# Recognition of a RelE/ParE family toxin by an antibody Fv

The starting design was an antibody Fv that lay across a helix of a type II toxin-antitoxin system RelE/ParE family toxin from Acidobacteriota. All structures and binding outcomes described here came from computational prediction, not measurement.

Target: MHELPLTADDHSVHSRGADTELAEAREWYAHQREDLDLEFMQSIDDAFSRIVANPHQYPNVYRSLRRCVVHRFPFAIFYELAVDEVKVIAVFHSRRDPERWKSRG

Starting design: VH: QVQLVQSGAEVKKPGASVKVSCKVSGYNFLFSSIHWVRQAPGKGLEWMGGFYSGFGDAIYAQKFQGRVTMTEDTSTDTAYMELSSLRSEDTAVYYCATPNSPRISDFSFAPWGQGTLVTVSS VL: QSVVTQPPSVSAAPGQKVTISCSGSSSNIGRYSVSWYQQLPGTAPKLLIYDNNKRPSGIPDRFSGSKSGTSATLGITGLQTGDEADYYCGTYDRSLGIGVFGGGTKLTVL

Backbone model:
């Protein structure tokens, strides 16, 4: 298993819940097929890059939370904006109960 | 700090089933994965499988596929492992454990539950 | 038989040092991080080392870990009688698609 990729991202922080969800998903995909966990993390990193490049491009979906869809995988990144940073609140499987991420908003 | 507290010891006959519980307590309000590891008397540690809360599903070691079911109840923060068609060689201490680090996805576990002795005797 | 092997026993005197090996292959130790556990008699395993060489909070620095190629090593210096326990390495195996533990090493402090 690999460490979470470090994006060079002085403007983002991850909640403890989001880090846990990333680690769990990486472990899950590593069990499914060789290197699928790496493909997952590349898609996550690409999604983080889209958020950092234009944090306002995704509309609010619940209170202050915004949602960026992860390509190729059934995941979304939930985040909110502070004055000078992106706060990643959750990284969540699209078909799981939405109350799991709304409770963090 | 996170704590894992398991159900008490069980004595079963061959062919029966056992369901061991593992209650998670502490300030961690989200399940990560919960893993089950057993240890027969005088033997080493054997990984049985893990339940992945974000996927609502488990991965089982092939040896146990078809006999083991791992579940969770998020309303009570409790994980369960049920092993069916018990044999004498299933006599062991059964542990639950959580991944050590939310940032490093590796095969490392802390904390562990205290263990549940399951004795299968005819 | 585990795909990752450890010597069945080692011994040393108090104050001395000992190493415990964990031997695998490119499908496990050669590819993935190694963890180490101490199991005192009648207790659950306790994590000593994770990610090859990192210590959790509360583990003294006389416990160390290293990895080279397809082998890993747990080192214990300044042996104490309370170190008498079973020690396990753990890792992931890509070919089996599962986590694996070594067979365990009994440390006797004489």
């Amino acid at each position: 298993m690999h460490e979470l990729p470090l994006t060079a991202d002085d403007h983002s922080v991850h909640s403890r819940g989001a880090d846990t969800e990333l680690a769990e998903a990486r472990e899950w995909y590593a069990h499914q097929r060789e290197d699928l966990d790496l493909e997952f993390m590349q898609s996550i990193d690409d999604a983080f890059s889209r958020i950092v490049a234009n944090p306002h491009q995704y509309p609010n979906v619940y209170r202050s939370l915004r949602r960026c869809v992860v390509h190729r995988f059934p995941f979304a990144i939930f985040y909110e904006l502070a004055v000078d940073e992106v706060k990643v609140i959750a990284v969540f499987h699209s078909r799981r109960d939405p109350e799991r991420w709304k409770s963090r908003g | 700090q996170v704590q894992l507290v398991q159900s008490g010891a069980e004595v079963k006959k061959p062919g029966a089933s056992v369901k061991v519980s593992c209650k998670v307590s502490g300030y961690n309000f989200l399940f990560s994965s919960i893993h089950w590891v057993r240890q027969a008397p005088g033997k080493g540690l054997e990984w049985m499988g893990g339940f992945y809360s974000g996927f609502g599903d488990a991965i089982y070691a092939q040896k146990f596929q078809g006999r083991v079911t791992m579940t969770e109840d998020t309303s009570t923060d409790t994980a369960y492992m049920e092993l069916s068609s018990l044999r004498s060689e299933d006599t062991a201490v059964y542990y639950c454990a959580t991944p050590n680090s939310p940032r490093i996805s590796d095969f490392s576990f802390a904390p562990w539950g205290q263990g549940t002795l399951v004795t299968v005797s005819s | 038989q585990s795909v990752v092997t450890q010597p069945p026993s080692v011994s040393a005197a108090p104050g001395q040092k000992v190493t415990i090996s964990c031997s695998g292959s490119s499908s496990n130790i050669g590819r993935y991080s190694v963890s180490w556990y101490q199991q005192l008699p009648g207790t659950a395993p306790k994590l000593l080392i994770y990610d090859n060489n990192k210590r959790p909070s509360g583990i003294p620095d006389r416990f160390s870990g290293s990895k080279s190629g397809t082998s890993a090593t747990l080192g214990i210096t300044g042996l104490q009688t309370g170190d008498e326990a079973d020690y396990y390495c753990g890792t992931y195996d890509r070919s089996l698609g599962i986590g694996v533990f070594g067979g365990g090493t009994k440390l006797t402090v004489l």

Binder residues carry the prefix HC (heavy chain) or LC (light chain), and unprefixed residues belong to the target. Numbering is sequential along each chain.

CDR-H2 covered the middle of the helix, where HC Y52, HC F55, HC D57 and HC I59 gathered around W28 and the loop's backbone hydrogen-bonded to E24. Toward one end, HC R103 of CDR-H3 formed a salt bridge with D19. Toward the other, the light chain met H31 and the acidic loop residues E34 and D35. Each trial edited the best design so far, called the parent sequence, and was compared with it.

## Trial 1: HC L30I, Y52F, S53H and G54N

HC L30 had no steady contact, while HC Y52 lay against E24, E27 and W28 and hydrogen-bonded to E27 and H31. The backbones of HC S53 and HC G54 bonded to E24, the former also to R96. In silico, the variant's affinity improved over the starting design, and it became the parent sequence.

HC I30 reached R16, G17 and T20. HC F52 kept the ring packing without the hydrogen bonds, HC H53 added a bond to R100, and HC N54 added one to the V91 backbone. Broader contact may have outweighed the lost hydroxyl, although no single edit could be credited.

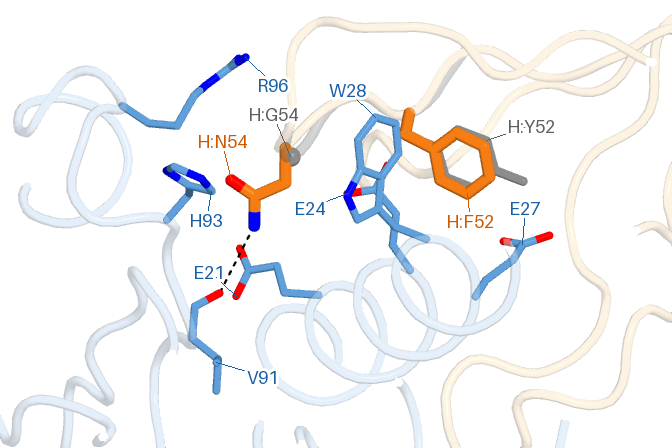
HC Y52F and HC G54N near E24, E27, W28 and V91, with old side chains gray, new ones orange and target residues blue. Here and below, any dashes link polar atoms that lie close in one sampled model; the text counts only contacts that most of the models share.

## Trial 2: HC F52Y, N54G, D57E and P102E

HC F52 had touched E24, E27 and W28, and HC N54 had bonded to E24 and V91. HC D57 had rested on W28, and HC P102 on D19 and T20. With these edits, the complex was predicted to form less readily, and they were dropped.

No reliable pose emerged. Added carboxylate near the acidic D19 may have been unfavorable, but its effect could not be separated from the rest.

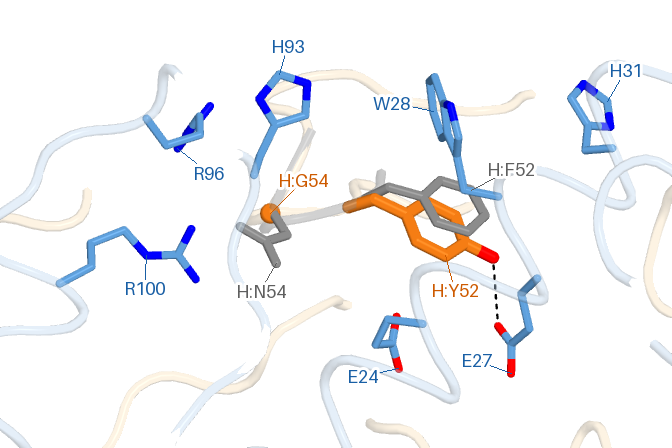
HC F52Y and HC N54G with E24, E27, W28 and H31.

## Trial 3: HC F55L

The ring of HC F55 had sat among A25, W28, Y29, F75 and H93. Predicted engagement of the target by the leucine variant waned sharply, so phenylalanine stayed.

The variant could not be placed with confidence. Leucine is hydrophobic but smaller and not flat, which suggested that this largely aromatic pocket needed the size and shape of a ring.

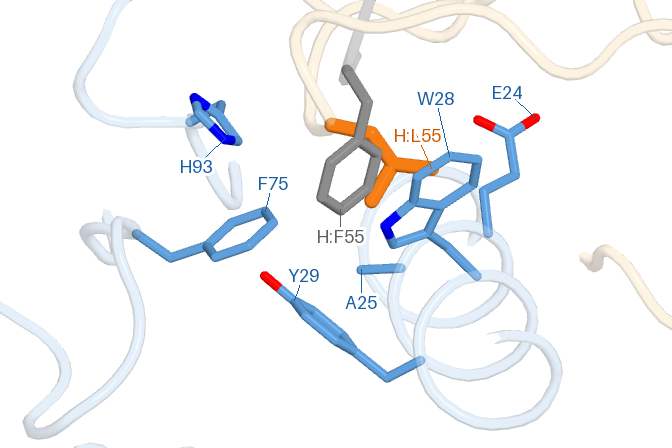
HC F55L with A25, W28, Y29, F75 and H93.

## Trial 4: HC S33P

HC S33, in CDR-H1, had hydrogen-bonded to E27 and, through its backbone, to E24. With proline introduced, computed affinity fell steeply, and the edit was discarded.

The resulting pose was uncertain. Proline has neither a hydroxyl nor an amide hydrogen, so it probably could donate to neither glutamate, and it may also have strained the loop.

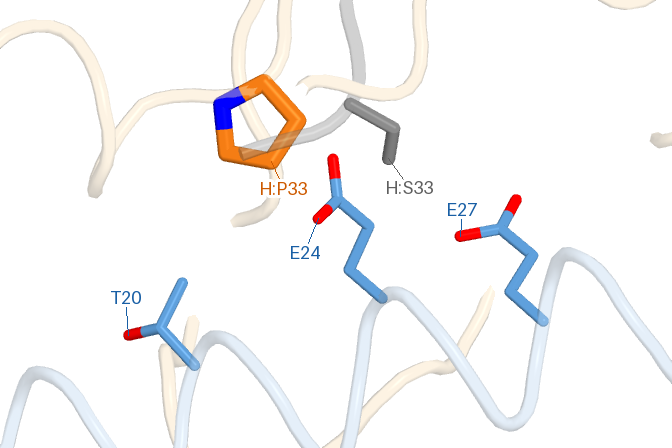
HC S33P with T20, E24 and E27.

## Trial 5: HC F55T and I104L

HC F55 had occupied the aromatic pocket, whereas HC I104 in CDR-H3 had no steady partner. In silico, the variant's affinity declined greatly relative to the parent sequence, which was retained.

No dependable structure resulted. Small, polar threonine would fill the pocket poorly, in keeping with the leucine result, though HC I104L may have contributed.

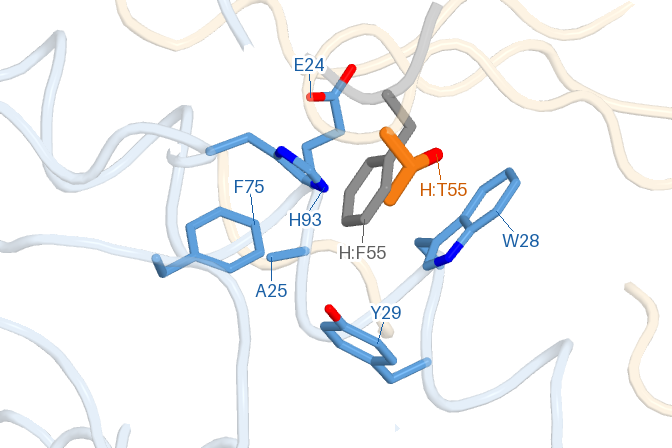
HC F55T, laid onto the earlier design's pose, with W28, Y29 and F75.

## Trial 6: HC P99A and LC D51S

HC P99 in CDR-H3 had only grazed E27, and LC D51 in CDR-L2 had made no lasting contact. After these edits, the complex was expected to form less readily, and neither was kept.

Neither new residue held a contact, yet the binder adopted a different pose. One or both original residues may have supported the shape of the binding loops.

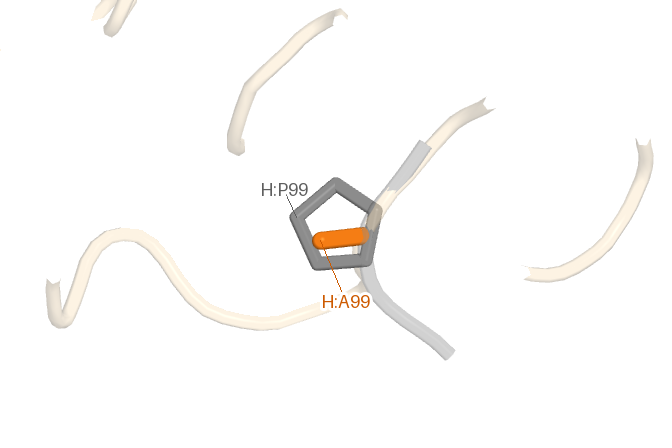
HC P99A, with the old binder laid onto the new pose and no target residue close enough to draw.

## Trial 7: LC G99N

LC G99, in CDR-L3, had just brushed H31. Modelled engagement of the target by the asparagine variant intensified greatly, and it became the parent sequence.

LC N99 itself still only brushed H31. Elsewhere, HC N54 exchanged its V91 bond for further contact with E24 and a backbone bond to R96, while the salt bridge from LC R31 to D35 disappeared. The local contacts did not explain so large a gain. Replacing a flexible glycine may have steadied the loop.

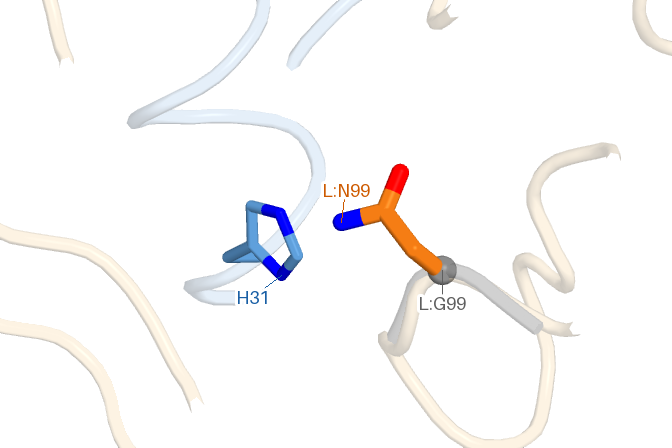
LC G99N with H31.

## Trial 8: HC D57L and LC R94S

HC D57 had leaned on W28, and LC R94 in CDR-L3 had formed salt bridges with E34 and D35. With both edits introduced, predicted affinity held steady, and the parent sequence stood.

HC L57 still lay on W28, and LC S94 hydrogen-bonded to E34. LC R31 took up salt bridges with E34 and D35, so one arginine apparently substituted for another at the acidic loop.

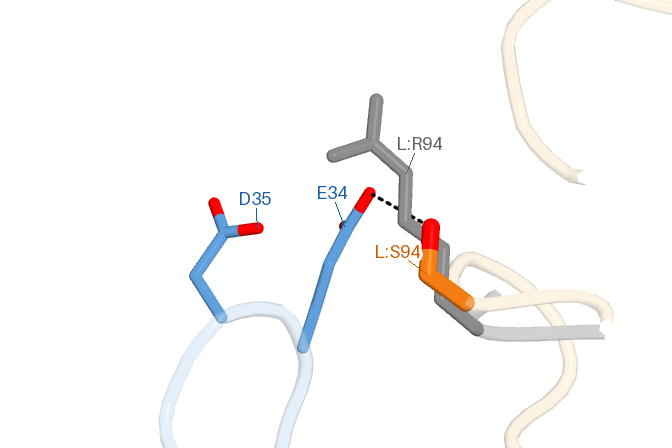
LC R94S with E34 and D35.

## Trial 9: HC G56A and I59Y, LC Y32W and G97E

HC G56 had skimmed R96, and HC I59 had touched W28 and H31. LC Y32 had hydrogen-bonded to D37, and the backbone of LC G97 to H31. In silico, the variant's affinity declined far below that of the parent sequence, and the edits were dropped.

Its placement was unreliable. Every edit added bulk, and one put a negative charge near E34, so crowding and repulsion were both plausible.

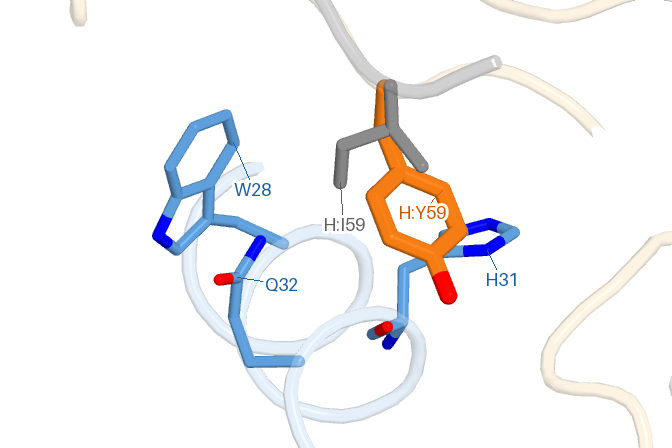
HC I59Y, laid onto the earlier design's pose, with W28, H31 and Q32.

## Trial 10: HC F55V and LC N99S

HC F55 had filled its pocket and also touched E24, while LC N99 had lain at the edge of H31. The edited complex was predicted to form far less readily, leaving the parent sequence in place.

No trustworthy pose was obtained. Valine, like leucine and threonine, probably could not replace the ring, although removing the asparagine may have added to the loss.

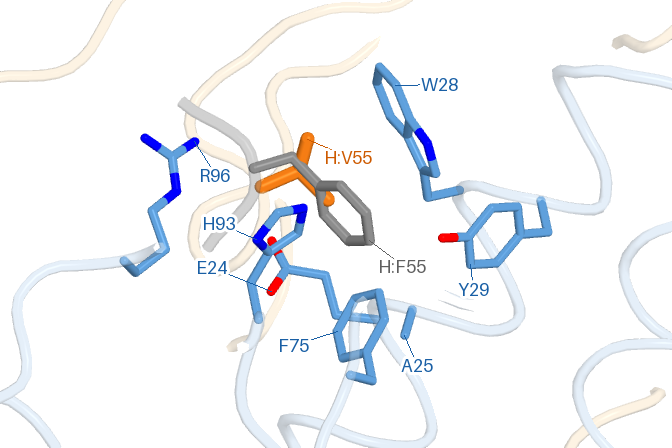
HC F55V with A25, W28, Y29 and F75.

## Trial 11: HC A110G and LC G97L

HC A110 in CDR-H3 had no stable contact, and LC G97 had met H31 through a backbone hydrogen bond alone. Computed engagement of the target intensified, and both edits entered the parent sequence.

LC L97 preserved that bond and laid its side chain against H31 and R33, while HC G110 gained no contact. Leucine can cover a histidine ring and the aliphatic stem of an arginine, a plausible source of the gain, but the edits were not separated.

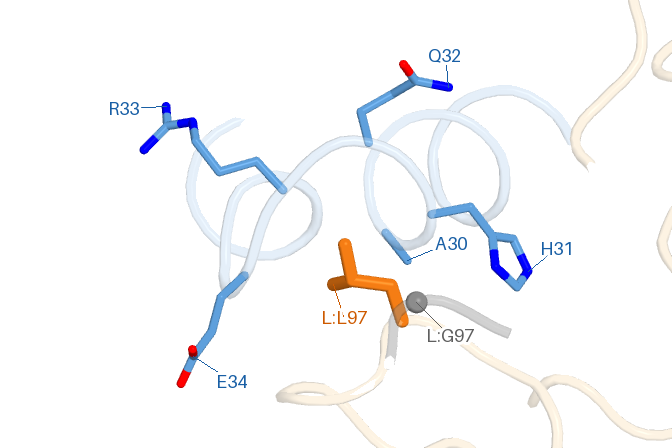
LC G97L with H31, R33 and E34.

## Trial 12: HC D57E

HC D57 had rested against W28. With glutamate introduced, modelled affinity held steady, and the edit was not adopted.

HC E57 touched the same tryptophan. Leucine had also been accommodated in trial 8, so this contact seemed to depend little on exact length or charge.

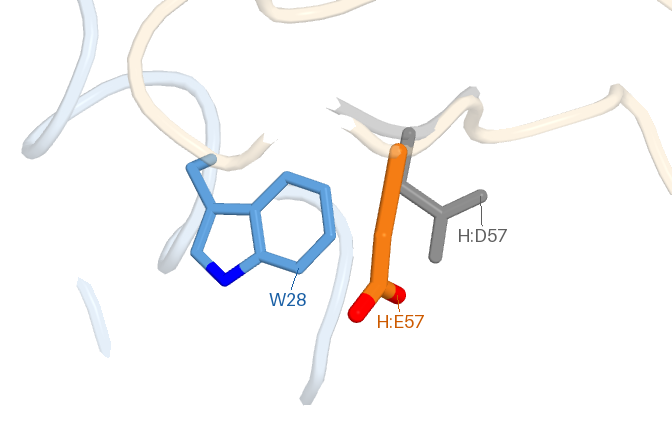
HC D57E with W28.

## Trial 13: HC F52Y and N54G, LC L97G and N99G

These edits restored starting residues. HC F52 had contacted E24, E27 and W28, and HC N54 had bonded to E24 and R100. LC L97 had covered H31 and R33, with LC N99 grazing H31. In silico, affinity declined steeply relative to the parent sequence, which was kept.

HC Y52 regained its bond to H31, but the side-chain contacts of HC N54 and LC L97 vanished, leaving only their backbone bonds. Lost contact and more flexible loops probably acted together.

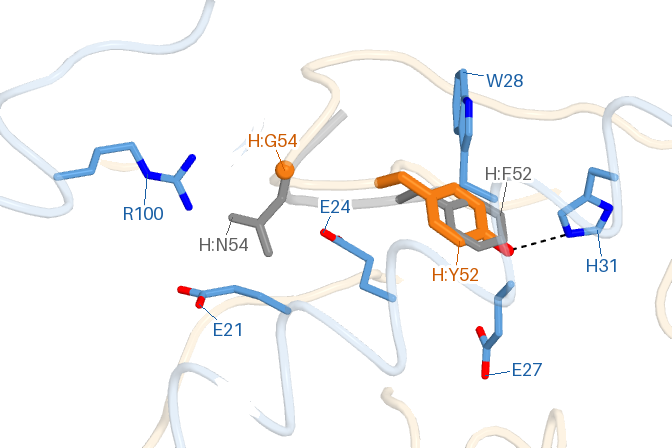
HC F52Y and HC N54G with E24, W28, H31 and R100.

## Trial 14: HC D57E and S101N

HC D57 had touched W28, and HC S101 in CDR-H3 had lacked a regular partner. With these edits, the complex was predicted to form about as readily, and neither was carried forward.

HC E57 stayed on W28 and HC N101 found no steady contact, suggesting that both positions had room for a somewhat larger polar residue.

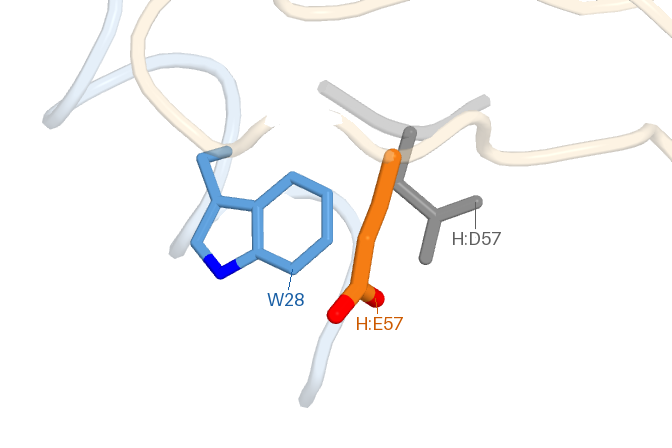
HC D57E beside W28.

## Trial 15: HC S108A

HC S108, in CDR-H3, had made no persistent contact. Predicted engagement by the alanine variant was essentially unchanged, and the parent sequence remained.

Alanine made none either, so the hydroxyl appeared dispensable.

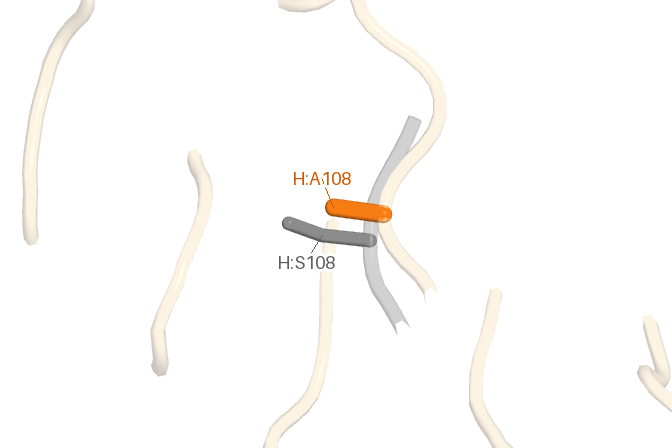
HC S108A, with no target residue near enough to draw.

## Trial 16: HC S101N and LC Y92G

HC S101 had no steady partner, but LC Y92 in CDR-L3 had lain against A30 and H31 and bonded to the A30 backbone. With both edits introduced, computed affinity held about level, and they were not adopted.

LC G92 lost those contacts, HC N101 added none, and HC F107 left E27 and A30. New hydrogen bonds from HC H35 to E27 and from the HC N54 backbone to R96 may have compensated, though the contacts did not fully explain the tolerance.

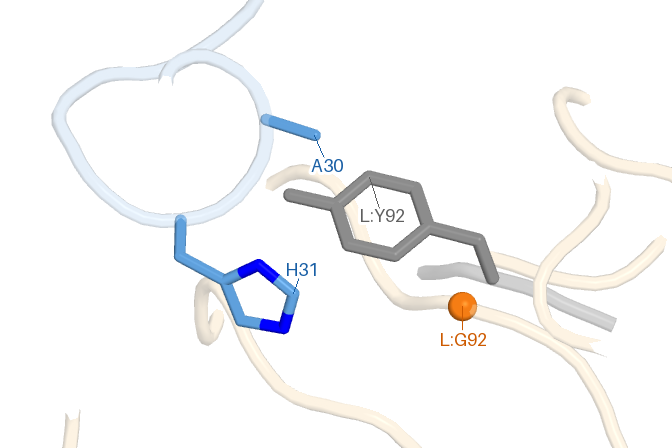
LC Y92G with A30 and H31.

## Trial 17: HC H53S, N54G and D57E, LC L97G

HC H53 had bonded to E24 through its backbone, HC N54 had engaged E24 and R100, and HC D57 had touched W28. LC L97 had lain on H31 and R33. In silico, the variant's affinity declined relative to the parent sequence, and it was set aside.

The backbone bonds and the W28 contact survived, but the side-chain contacts of HC N54 and LC L97 were again lost, the likeliest cause. The larger decline in trial 13 was consistent with its additional removal of LC N99, though other edits also differed.

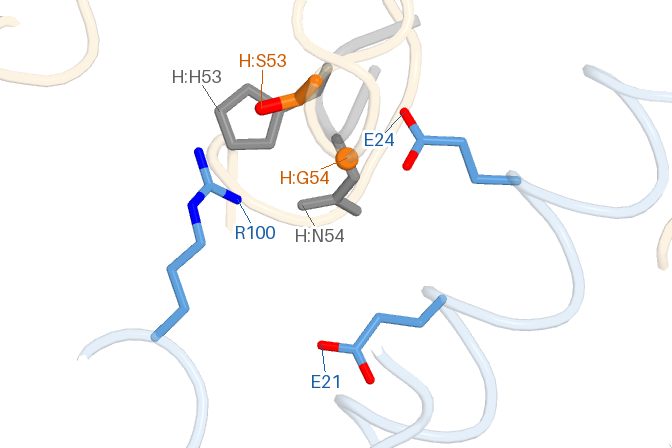
HC N54G and HC H53S with E21, E24 and R100.

## Trial 18: LC L97D

LC L97 had combined a backbone bond to H31 with packing against H31 and R33. With aspartate there, the complex was predicted to form far less readily, so leucine stayed.

LC D97 still touched H31 and hydrogen-bonded to it, but the backbone bond and the R33 contact were gone, as was the bond from HC N54 to R100. Since even glycine had supported the backbone bond, lost bulk was probably only part of the cause, and a carboxylate near E34 may have been repelled.

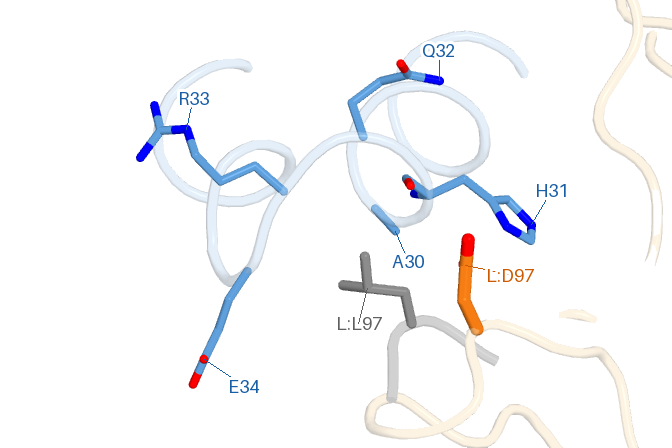
LC L97D with H31, R33 and E34.

## The final design and what the target favored

The best design came from trial 11 and was predicted to bind far better than the start. It carried HC L30I, Y52F, S53H, G54N and A110G, together with LC G97L and G99N.

Final design: VH: QVQLVQSGAEVKKPGASVKVSCKVSGYNFIFSSIHWVRQAPGKGLEWMGGFFHNFGDAIYAQKFQGRVTMTEDTSTDTAYMELSSLRSEDTAVYYCATPNSPRISDFSFGPWGQGTLVTVSS VL: QSVVTQPPSVSAAPGQKVTISCSGSSSNIGRYSVSWYQQLPGTAPKLLIYDNNKRPSGIPDRFSGSKSGTSATLGITGLQTGDEADYYCGTYDRSLLINVFGGGTKLTVL

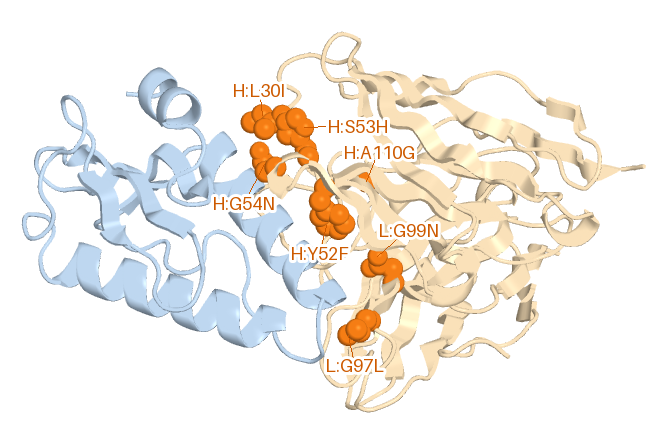
The whole final complex, with the target pale blue, the binder pale orange and side chains that differ from the start as orange spheres.

The predictions favored a hydrophobic center around W28, with phenylalanine at HC 55 in the pocket formed with A25, Y29 and F75, flanked by HC F52 and HC I59. Around it they favored hydrogen-bond donors for the helix's glutamates, including serine at HC 33 and asparagine at HC 54, although the latter was never tested alone. Arginines met the acidic ends of the site, HC R103 at D19 and LC R94 or LC R31 at E34 and D35. Near H31, the preferred residues were leucine at LC 97 and asparagine at LC 99, the only edit to yield a gain by itself.

HC 57, HC 101, HC 108 and LC 92 tolerated the substitutions tried. The predictions argued against smaller, nonaromatic residues at HC 55, proline at HC 33, an acid at LC 97, and a joint return to glycine at HC 54 and LC 97.